# Substitutions in a minibinder against Fasciola thioredoxin domain-containing protein 17

The target was thioredoxin domain-containing protein 17 from Fasciola.

Target sequence: MAPSNLLIITLLWTATYAENVIDAGGAVIPTPVKTKRELIDAIARNEGKRIFILFKGTPENGIQWCSDCRNAQPFIDDALRQLPSDCVFLTVHVGNLVEWKNADNEFRNIPDLNVDSVPTLVDYSRRRILNLEQNPNTQRIVSFFHGS

Starting binder sequence: VTEEEEAIERWSLEFYEELLAAMERVLAQPNGPYFNASNPISRADYERVKRRYAIIRRRYERKRRREARQ

The predicted pose of the binder on its target:
């Protein structure tokens, strides 16, 4: 009886199969980013992986002012269950309605990105943008994580 | 090049300079509050970002030298 070699082969096979079929377990950072400095620090910590950034309105007293952000959130939450293991997901709170309408808002001026609406999902590592104001659905977001 | 386009280029340089400085702090403090053991950055990641910055900086400086000569 020499089960250890068989177990090693099985474990390698299972690990390879899981990565090829289902690649889930990416890191969702729970603390929202509220400033440019916080965003830069979060990016700096995570440059070893692909970085996705959701830009959304800042809730006040637990109430999200952005109706499109409220509508998209359930689909975003569902899609995050399939975030690939080589990815990190950050949330940016861009401010209340008044702060967001200000053209000098810091999040409107991030280099190589044109974030001009919320909710917007950004693939920072590849400089791709997905507007979620319309047609938010889980599969569209999951496809965006995979680069399609 | 418009005044707005030049301002965007300066902001891009400043963003990357701040990002590189932040990455240096992370690399200098591997057990500090910025270290992520499950997703650490490497010296190779820093060098990749530094190369992107250098390309942008050279383009900016080249444009300034051409404008100064004319």
């Amino acid at each position: 009886m020499a089960p250890s070699n068989l177990l090693i082969i099985t474990l390698l096979w299972t690990a390879t199969y899981a990565e090829n079929v289902i690649d889930a377990g990416g890191a969702v950072i729970p603390t929202p980013v509220k400033t440019k400095r916080e965003l830069i620090d979060a990016i700096a910590r995570n440059e070893g992986k692909r970085i996705f950034i959701l830009f959304k309105g800042t809730p006040e007293n637990g109430i999200q002012w952005c109706s499109d952000c409220r509508n998209a959130q359930p689909f975003i939450d569902d899609a995050l269950r399939q975030l690939p293991s080589d990815c990190v997901f950050l949330t940016v709170h861009v401010g209340n309605l008044v702060e967001w309408k200000n053209a000098d808002n810091e999040f409107r001026n991030i280099p190589d990105l044109n974030v001009d609406s919320v909710p917007t999902l950004v693939d920072y590592s590849r400089r791709r943008i997905l507007n979620l104001e319309q047609n938010p659905n889980t599969q569209r977001i999951v496809s965006f994580f995979h680069g399609s | 090049v418009t005044e707005e386009e030049e301002a965007i280029e300066r902001w891009s340089l400043e963003f990357y300079e701040e990002l590189l400085a932040a990455m240096e702090r992370v690399l200098a403090q591997p057990n500090g509050p910025y270290f992520n053991a499950s997703n650490p950055i490497s010296r190779a990641d820093y060098e990749r970002v530094k190369r992107r910055y250098a390309i942008i900086r050279r383009r900016y400086e080249r444009k300034r030298r051409r404008e100064a000569r004319q």

All structures and effects were computed rather than measured, with each comparison resting on how a prediction model rated the interface.

## The binder helices and the surface around target A44 and E47

Design 1 combined V26→L in binder helix 1 with I56→T and R64→K in helix 2. V26 had grazed target R45, while the other two had no stable partner. The design ranked better than the starting binder and became the parent. L26 packed against target A44 and R45, and T56 brushed target D112. The longer leucine plausibly covered more surface, although its contribution was not isolated.

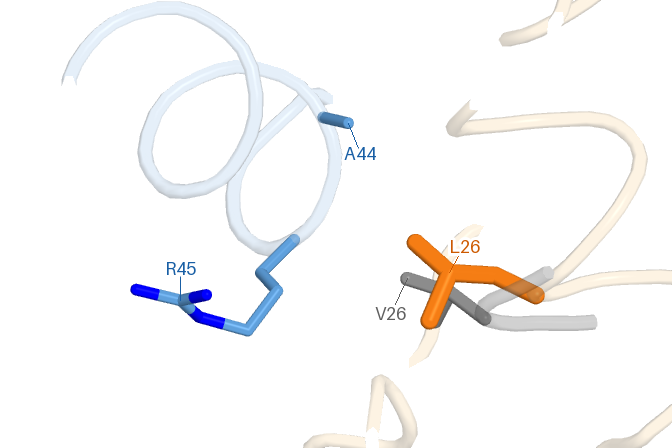
V26→L beside target A44 and R45, with the old side chain gray, the new one orange and target residues blue. The close-ups each come from a single predicted structure, whose polar contacts are dashed; some don't hold up in repeat predictions, and the text doesn't count them.

Design 2 carried Y16→A, Y34→R and R52→D. Y16, in helix 1, had rested on target P111 and hydrogen-bonded to target D112 and R127. Loop residue Y34 had skimmed target R45, and R52, in helix 2, had lain against target R127 despite their shared charge. This was a far poorer predicted binder, and it could not be placed reliably. Losing the contacts of Y16 may have outweighed any relief of charge repulsion.

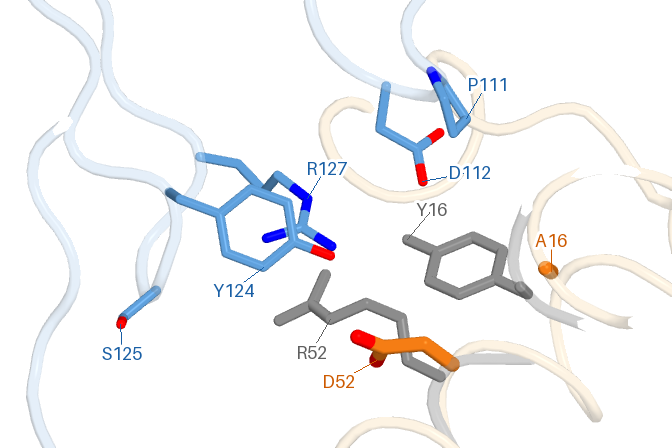
Y16→A and R52→D with target P111, D112 and R127.

Design 3 introduced I8→E in helix 1 and D45→R and V49→F in helix 2. I8 had lightly touched target N109, and D45 and V49 had both packed against target E47. It ranked far worse. Both new helix 2 residues still met E47, the arginine bonding to its backbone, but the binder shifted, and its S12 and F15 left target P111. The bulkier pair may have displaced helix 1.

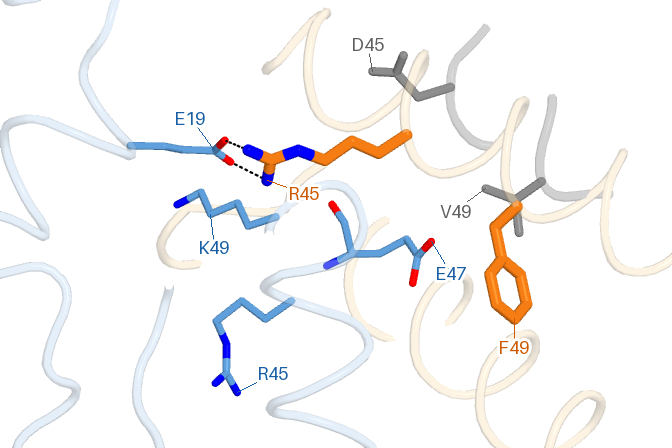
D45→R and V49→F near target R45, E47 and K49.

## Binder helix 1 along target I40 and N109

In design 4, F15→Y and L19→Y accompanied R52→G. F15 had lain among target K36, I40, I110, P111 and Y124, L19 on target I40, I43 and A44, and R52 against target R127. The ranking was far worse than the parent's. The binder adopted a different pose, with both tyrosines on target F75. The original, largely nonpolar patch probably accommodated hydroxyl groups poorly, and glycine may also have weakened helix 2.

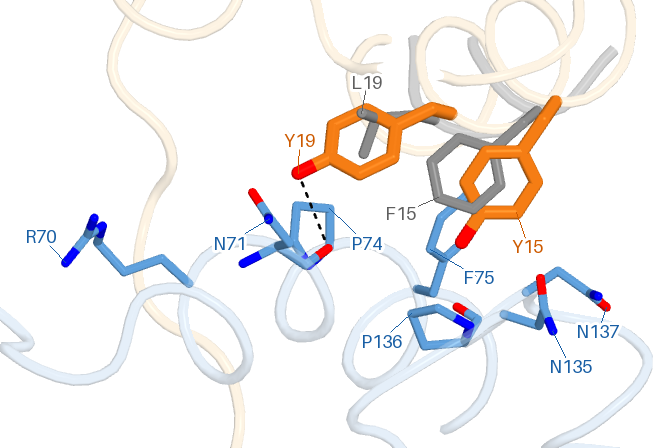
F15→Y and L19→Y with target N71, P74 and F75.

Design 5 paired F15→Y, at that nonpolar patch, with D45→Y, where the aspartate had contacted target E47. It too ranked far worse. The binder again lay elsewhere, with Y15 grazing target F75 and P136, and Y45 engaging target R70, N71 and P74. The recurrence pointed toward the hydroxyl at position 15, without separating it from the accompanying substitutions.

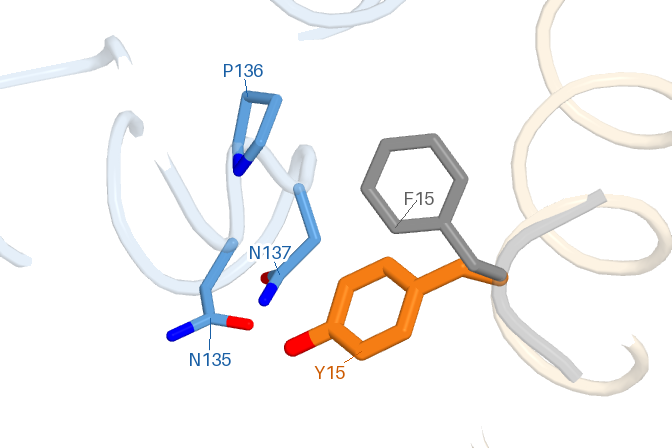
F15→Y with target N135, P136 and N137.

Design 6 altered neighbors early in helix 1, A7→Q and I8→R. A7 had made no lasting contact, and I8 had only just reached target N109. The result was a better predicted binder, and both substitutions were carried forward. Q7 remained free of the target, R8 merely brushed N109, and F15 lost its contact with target Y124. These contacts did not explain the gain.

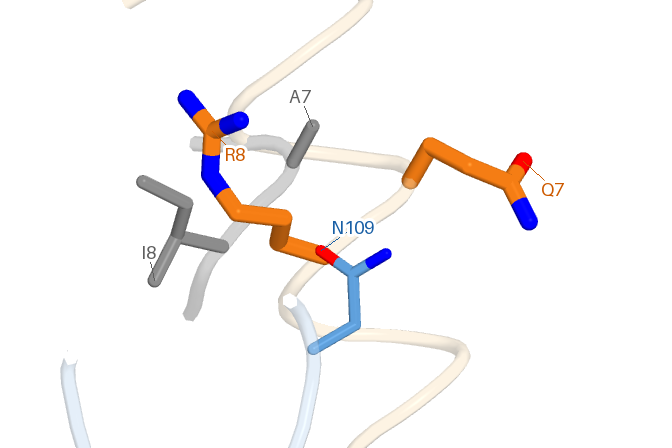
I8→R and A7→Q near target N109.

## The binder loop beside target R45 and E47

Design 7 contained R25→D in helix 1 and P40→H in the loop. R25 had sat near the similarly charged target R37, and P40 had skimmed target R45 and G48. The ranking was essentially unchanged, and the parent was retained. Neither new residue held a contact, suggesting that both positions were peripheral, although opposing effects could have canceled.

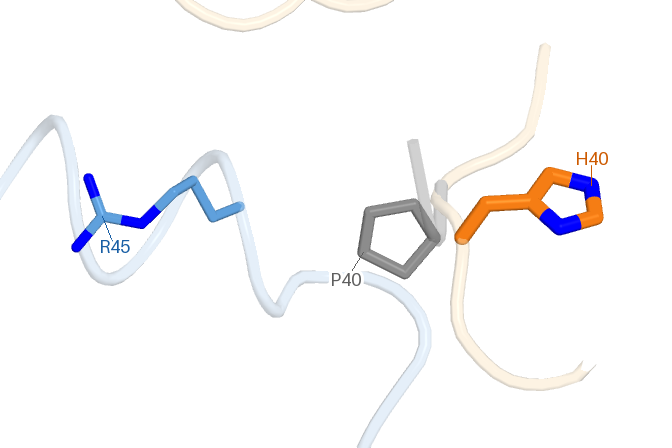
P40→H near target R45.

Design 8 combined T2→S, at an N-terminal position without stable contacts, and I41→V, where the loop isoleucine had leaned on target E47. It ranked worse. V41 packed against target R45 instead. Valine is one carbon smaller and may have lacked the reach to cover the aliphatic stem of E47.

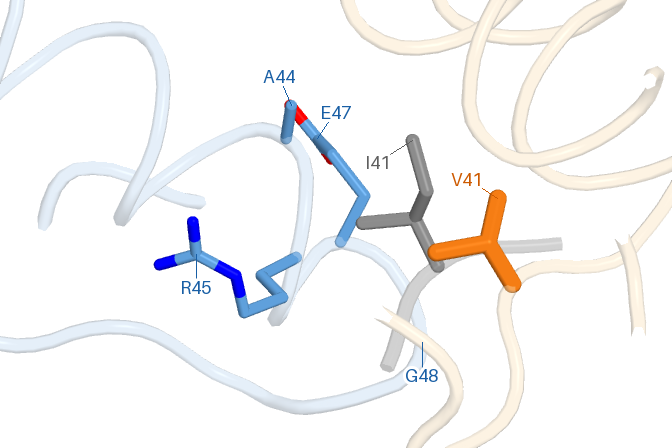
I41→V with target A44, R45, E47 and G48.

## The nonpolar center and its surroundings

Design 9 brought together F15→Y and D45→R. In the parent, F15 had contacted target K36, I40, I110 and P111, and D45 had touched target E47. Predicted binding was far poorer, with no dependable pose. Each substitution had already appeared in a much lower-ranked design, so a buried hydroxyl, a long cationic side chain or both could have been responsible.

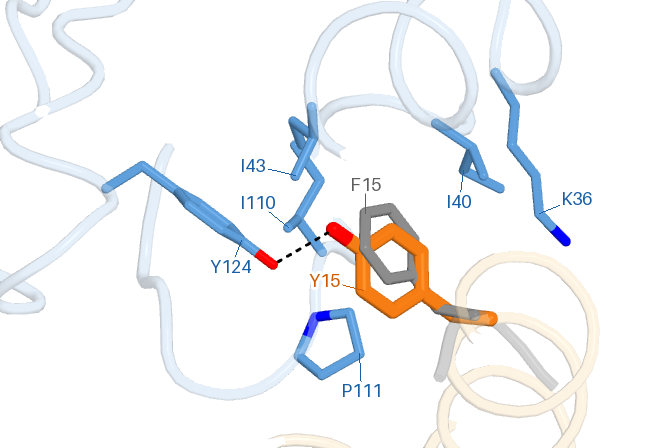
F15→Y among target K36, I40, I110 and P111.

Design 10 placed F15→L in the same cluster and added R52→Q. R52 had lain against target R127 and hydrogen-bonded to the backbone of target S125. This design ranked far worse and had no reliable placement. Leucine preserved hydrophobicity but perhaps could not span the patch as the ring had, while glutamine may have been too short for the backbone bond.

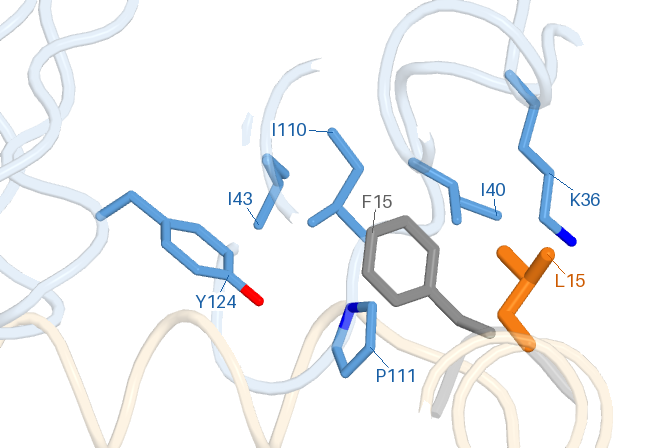
F15→L among target I40, I43, I110 and P111.

Design 11 carried L19→F, I41→A and R59→K. L19 had covered target I40, I43 and A44, I41 had met target E47, and R59, in helix 2, had formed a salt bridge with target D112. A far poorer predicted binder resulted. F19 kept the same partners, but A41 and K59 held none, and hydrogen bonds from Y16 to target R127 and from R48 to the target E47 backbone disappeared. New contacts, including a salt bridge from R25 to target D41, apparently did not compensate.

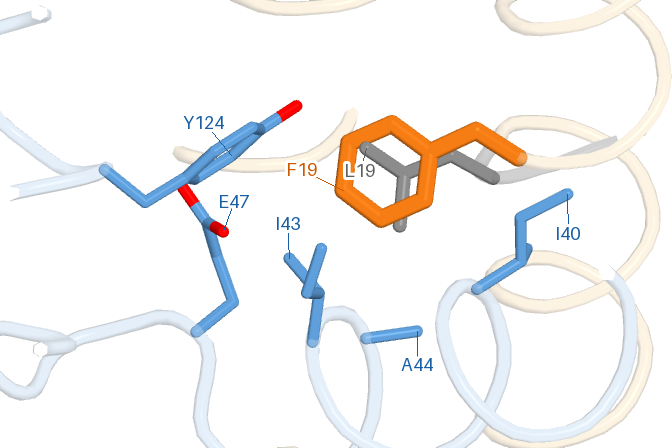
L19→F with target I40, I43 and A44.

Design 12 made two helix 1 substitutions, S12→T and E18→H, at residues that had rested on target P111 and I40, respectively. It ranked worse than the parent. Both contacts persisted, but F15 lost target I110, and Y16 lost its hydrogen bond to target D112. A branched side chain or a ring at these flanking positions may have disturbed the seating of the aromatic residues between them.

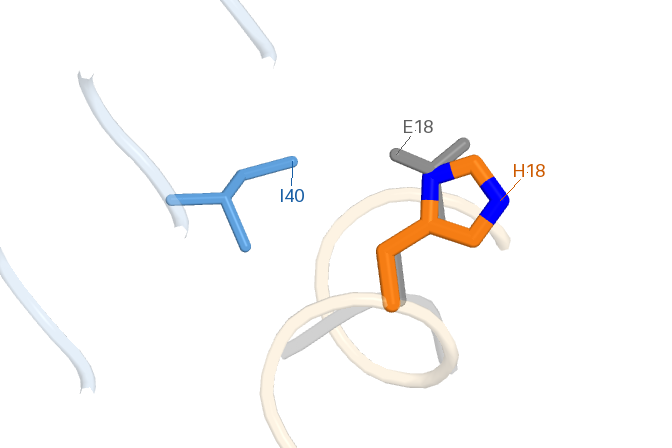
E18→H beside target I40.

In design 13, W11→S and L19→A shortened two helix 1 side chains. W11 had lain on target N109, and L19 on target I40, I43 and A44. The design ranked far worse, and no trustworthy pose emerged. Removing so much nonpolar surface probably left the helix too little to pack with.

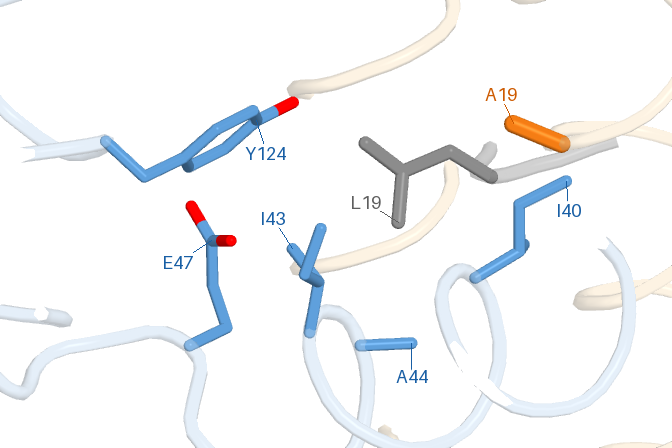
L19→A opposite target I40, I43 and A44.

Design 14 joined L19→I, over those same three target residues, to R59→E, at the salt bridge with target D112. It was a much poorer predicted binder. I19 retained only target I40, and E59 had no stable partner. Branching nearer the backbone may have kept isoleucine from reaching target I43 and A44, while glutamate could not replace an attraction to aspartate.

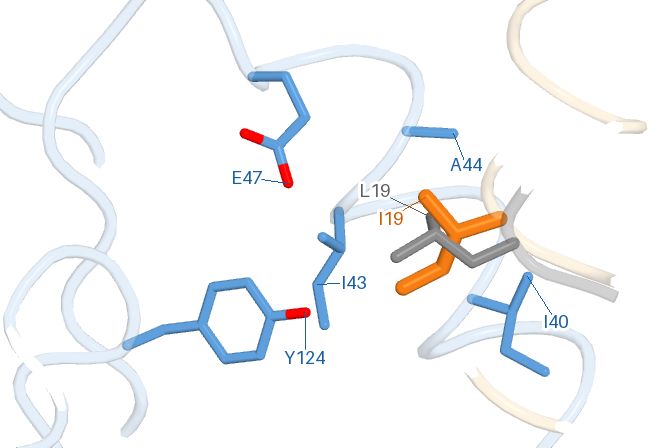
L19→I with target I40, I43 and A44.

## The binder periphery and the faces toward target I40 and E47

Design 15 introduced E6→L in helix 1 and Q29→D in the loop. Neither original residue had engaged the target consistently. The design ranked better and became the parent. The new residues also stayed clear, while R8 gained a hydrogen bond to target N109 and Y16 lost its bond to target D112. Direct contacts offered no explanation, though an effect on the binder's own conformation was possible.

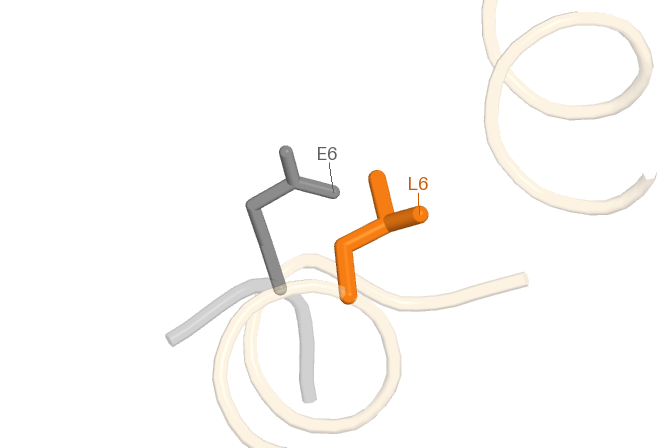
E6→L, with no target residue near enough to be drawn.

Design 16 combined L19→M and L26→W. L19 had contacted target I40, I43 and A44, and L26 target A44 and R45. It ranked far worse than the parent. Both replacements kept those partners, but R8 lost its bond to target N109, I41 left target E47, and R52 exchanged its bond to the target S125 backbone for a salt bridge with E47. Extra length or bulk may have unsettled the surrounding interface.

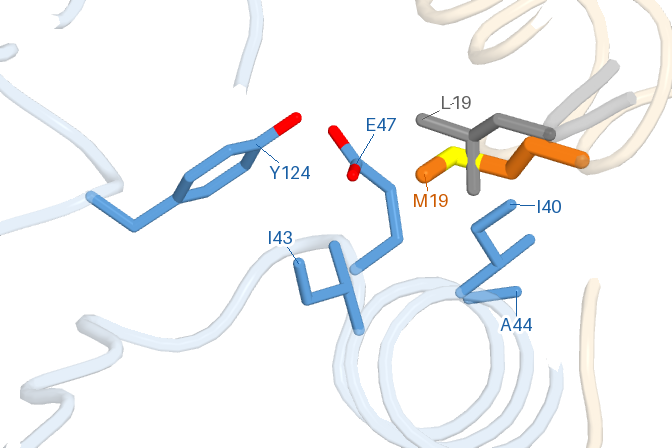
L19→M beside target I40, I43 and A44.

Design 17 contained F15→L, D45→A and V49→R. F15 had spanned target K36, I40, I43, I110 and P111, while D45 and V49 had abutted target E47. Predicted binding was far poorer. In a shifted pose, L15 reached only target I40, A45 held no contact, and W11 and S12 lost target N109 and P111. A new salt bridge from R49 to target E47 seemingly could not offset the lost packing.

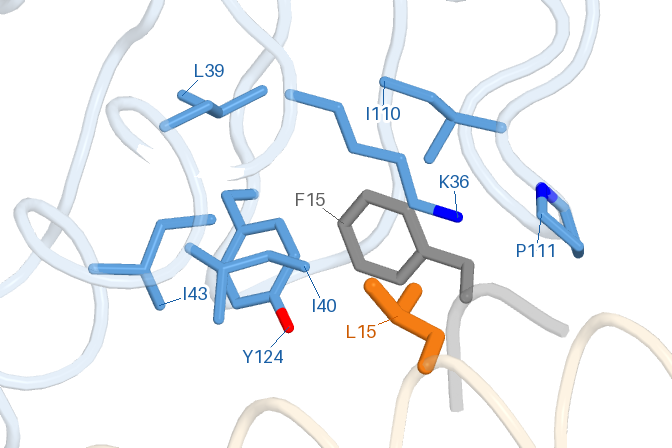
F15→L with target K36, I40, I43, I110 and P111.

Design 18 carried E9→L in helix 1 together with I41→V and D45→E. E9 had lacked a stable partner, whereas I41 and D45 had both lain against target E47. The design ranked far worse. L9 and V41 made no lasting contact, and E45 packed against target E47 and G48, bringing like charges close. Hydrogen bonds from R8, N39 and R48 to the target were lost. Repulsion and reduced loop packing were both plausible causes.

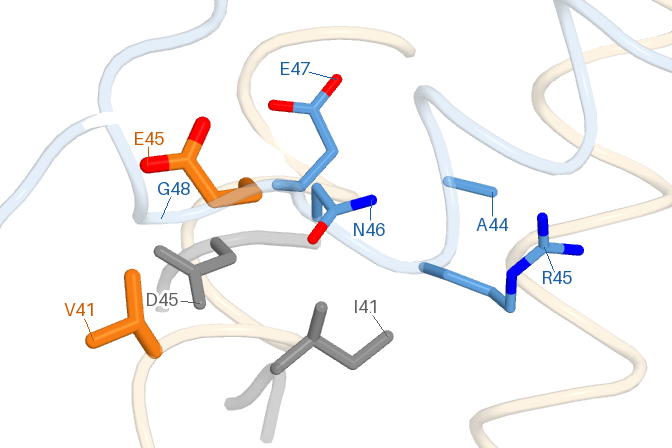
D45→E and I41→V near target N46, E47 and G48.

## The whole interface

Design 15 was the best overall and ranked far better than the starting binder, with a confidently predicted interface. It carried E6→L, A7→Q, I8→R, V26→L, Q29→D, I56→T and R64→K.

Final binder sequence: VTEEELQRERWSLEFYEELLAAMERLLADPNGPYFNASNPISRADYERVKRRYAITRRRYERKKRREARQ

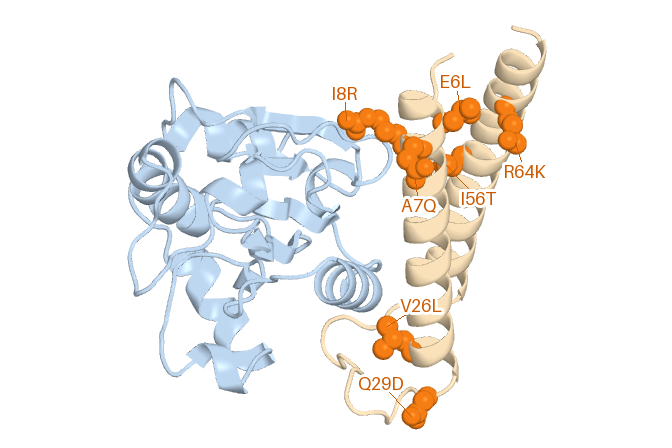
The final complex, with the target pale blue, the binder pale orange and side chains that differ from the start as orange spheres.

The predictions favored a closely fitted nonpolar face on binder helix 1: phenylalanine at 15 between target I40, I110 and P111, leucine at 19 over target I40, I43 and A44, and leucine at 26 on target A44 and R45. Alongside them, R8 and W11 met target N109, a small S12 and aromatic Y16 met target P111, and E18 lay on target I40.

Around target E47, the favored binder residues were isoleucine at 41, a short aspartate at 45, valine at 49 and a salt-bridging arginine at 48, which was never varied. Arginines at 52 and 59 reached the target S125 backbone and D112.

Because substitutions always came in groups, these preferences remained inferences. Taken together, the predictions argued against adding a hydroxyl or changing side-chain shape at 15 or 19, shortening 41, enlarging 45 or 49, and replacing the arginines at 52 or 59. The gains came in designs that changed the rim and noncontacting positions while keeping the central residues.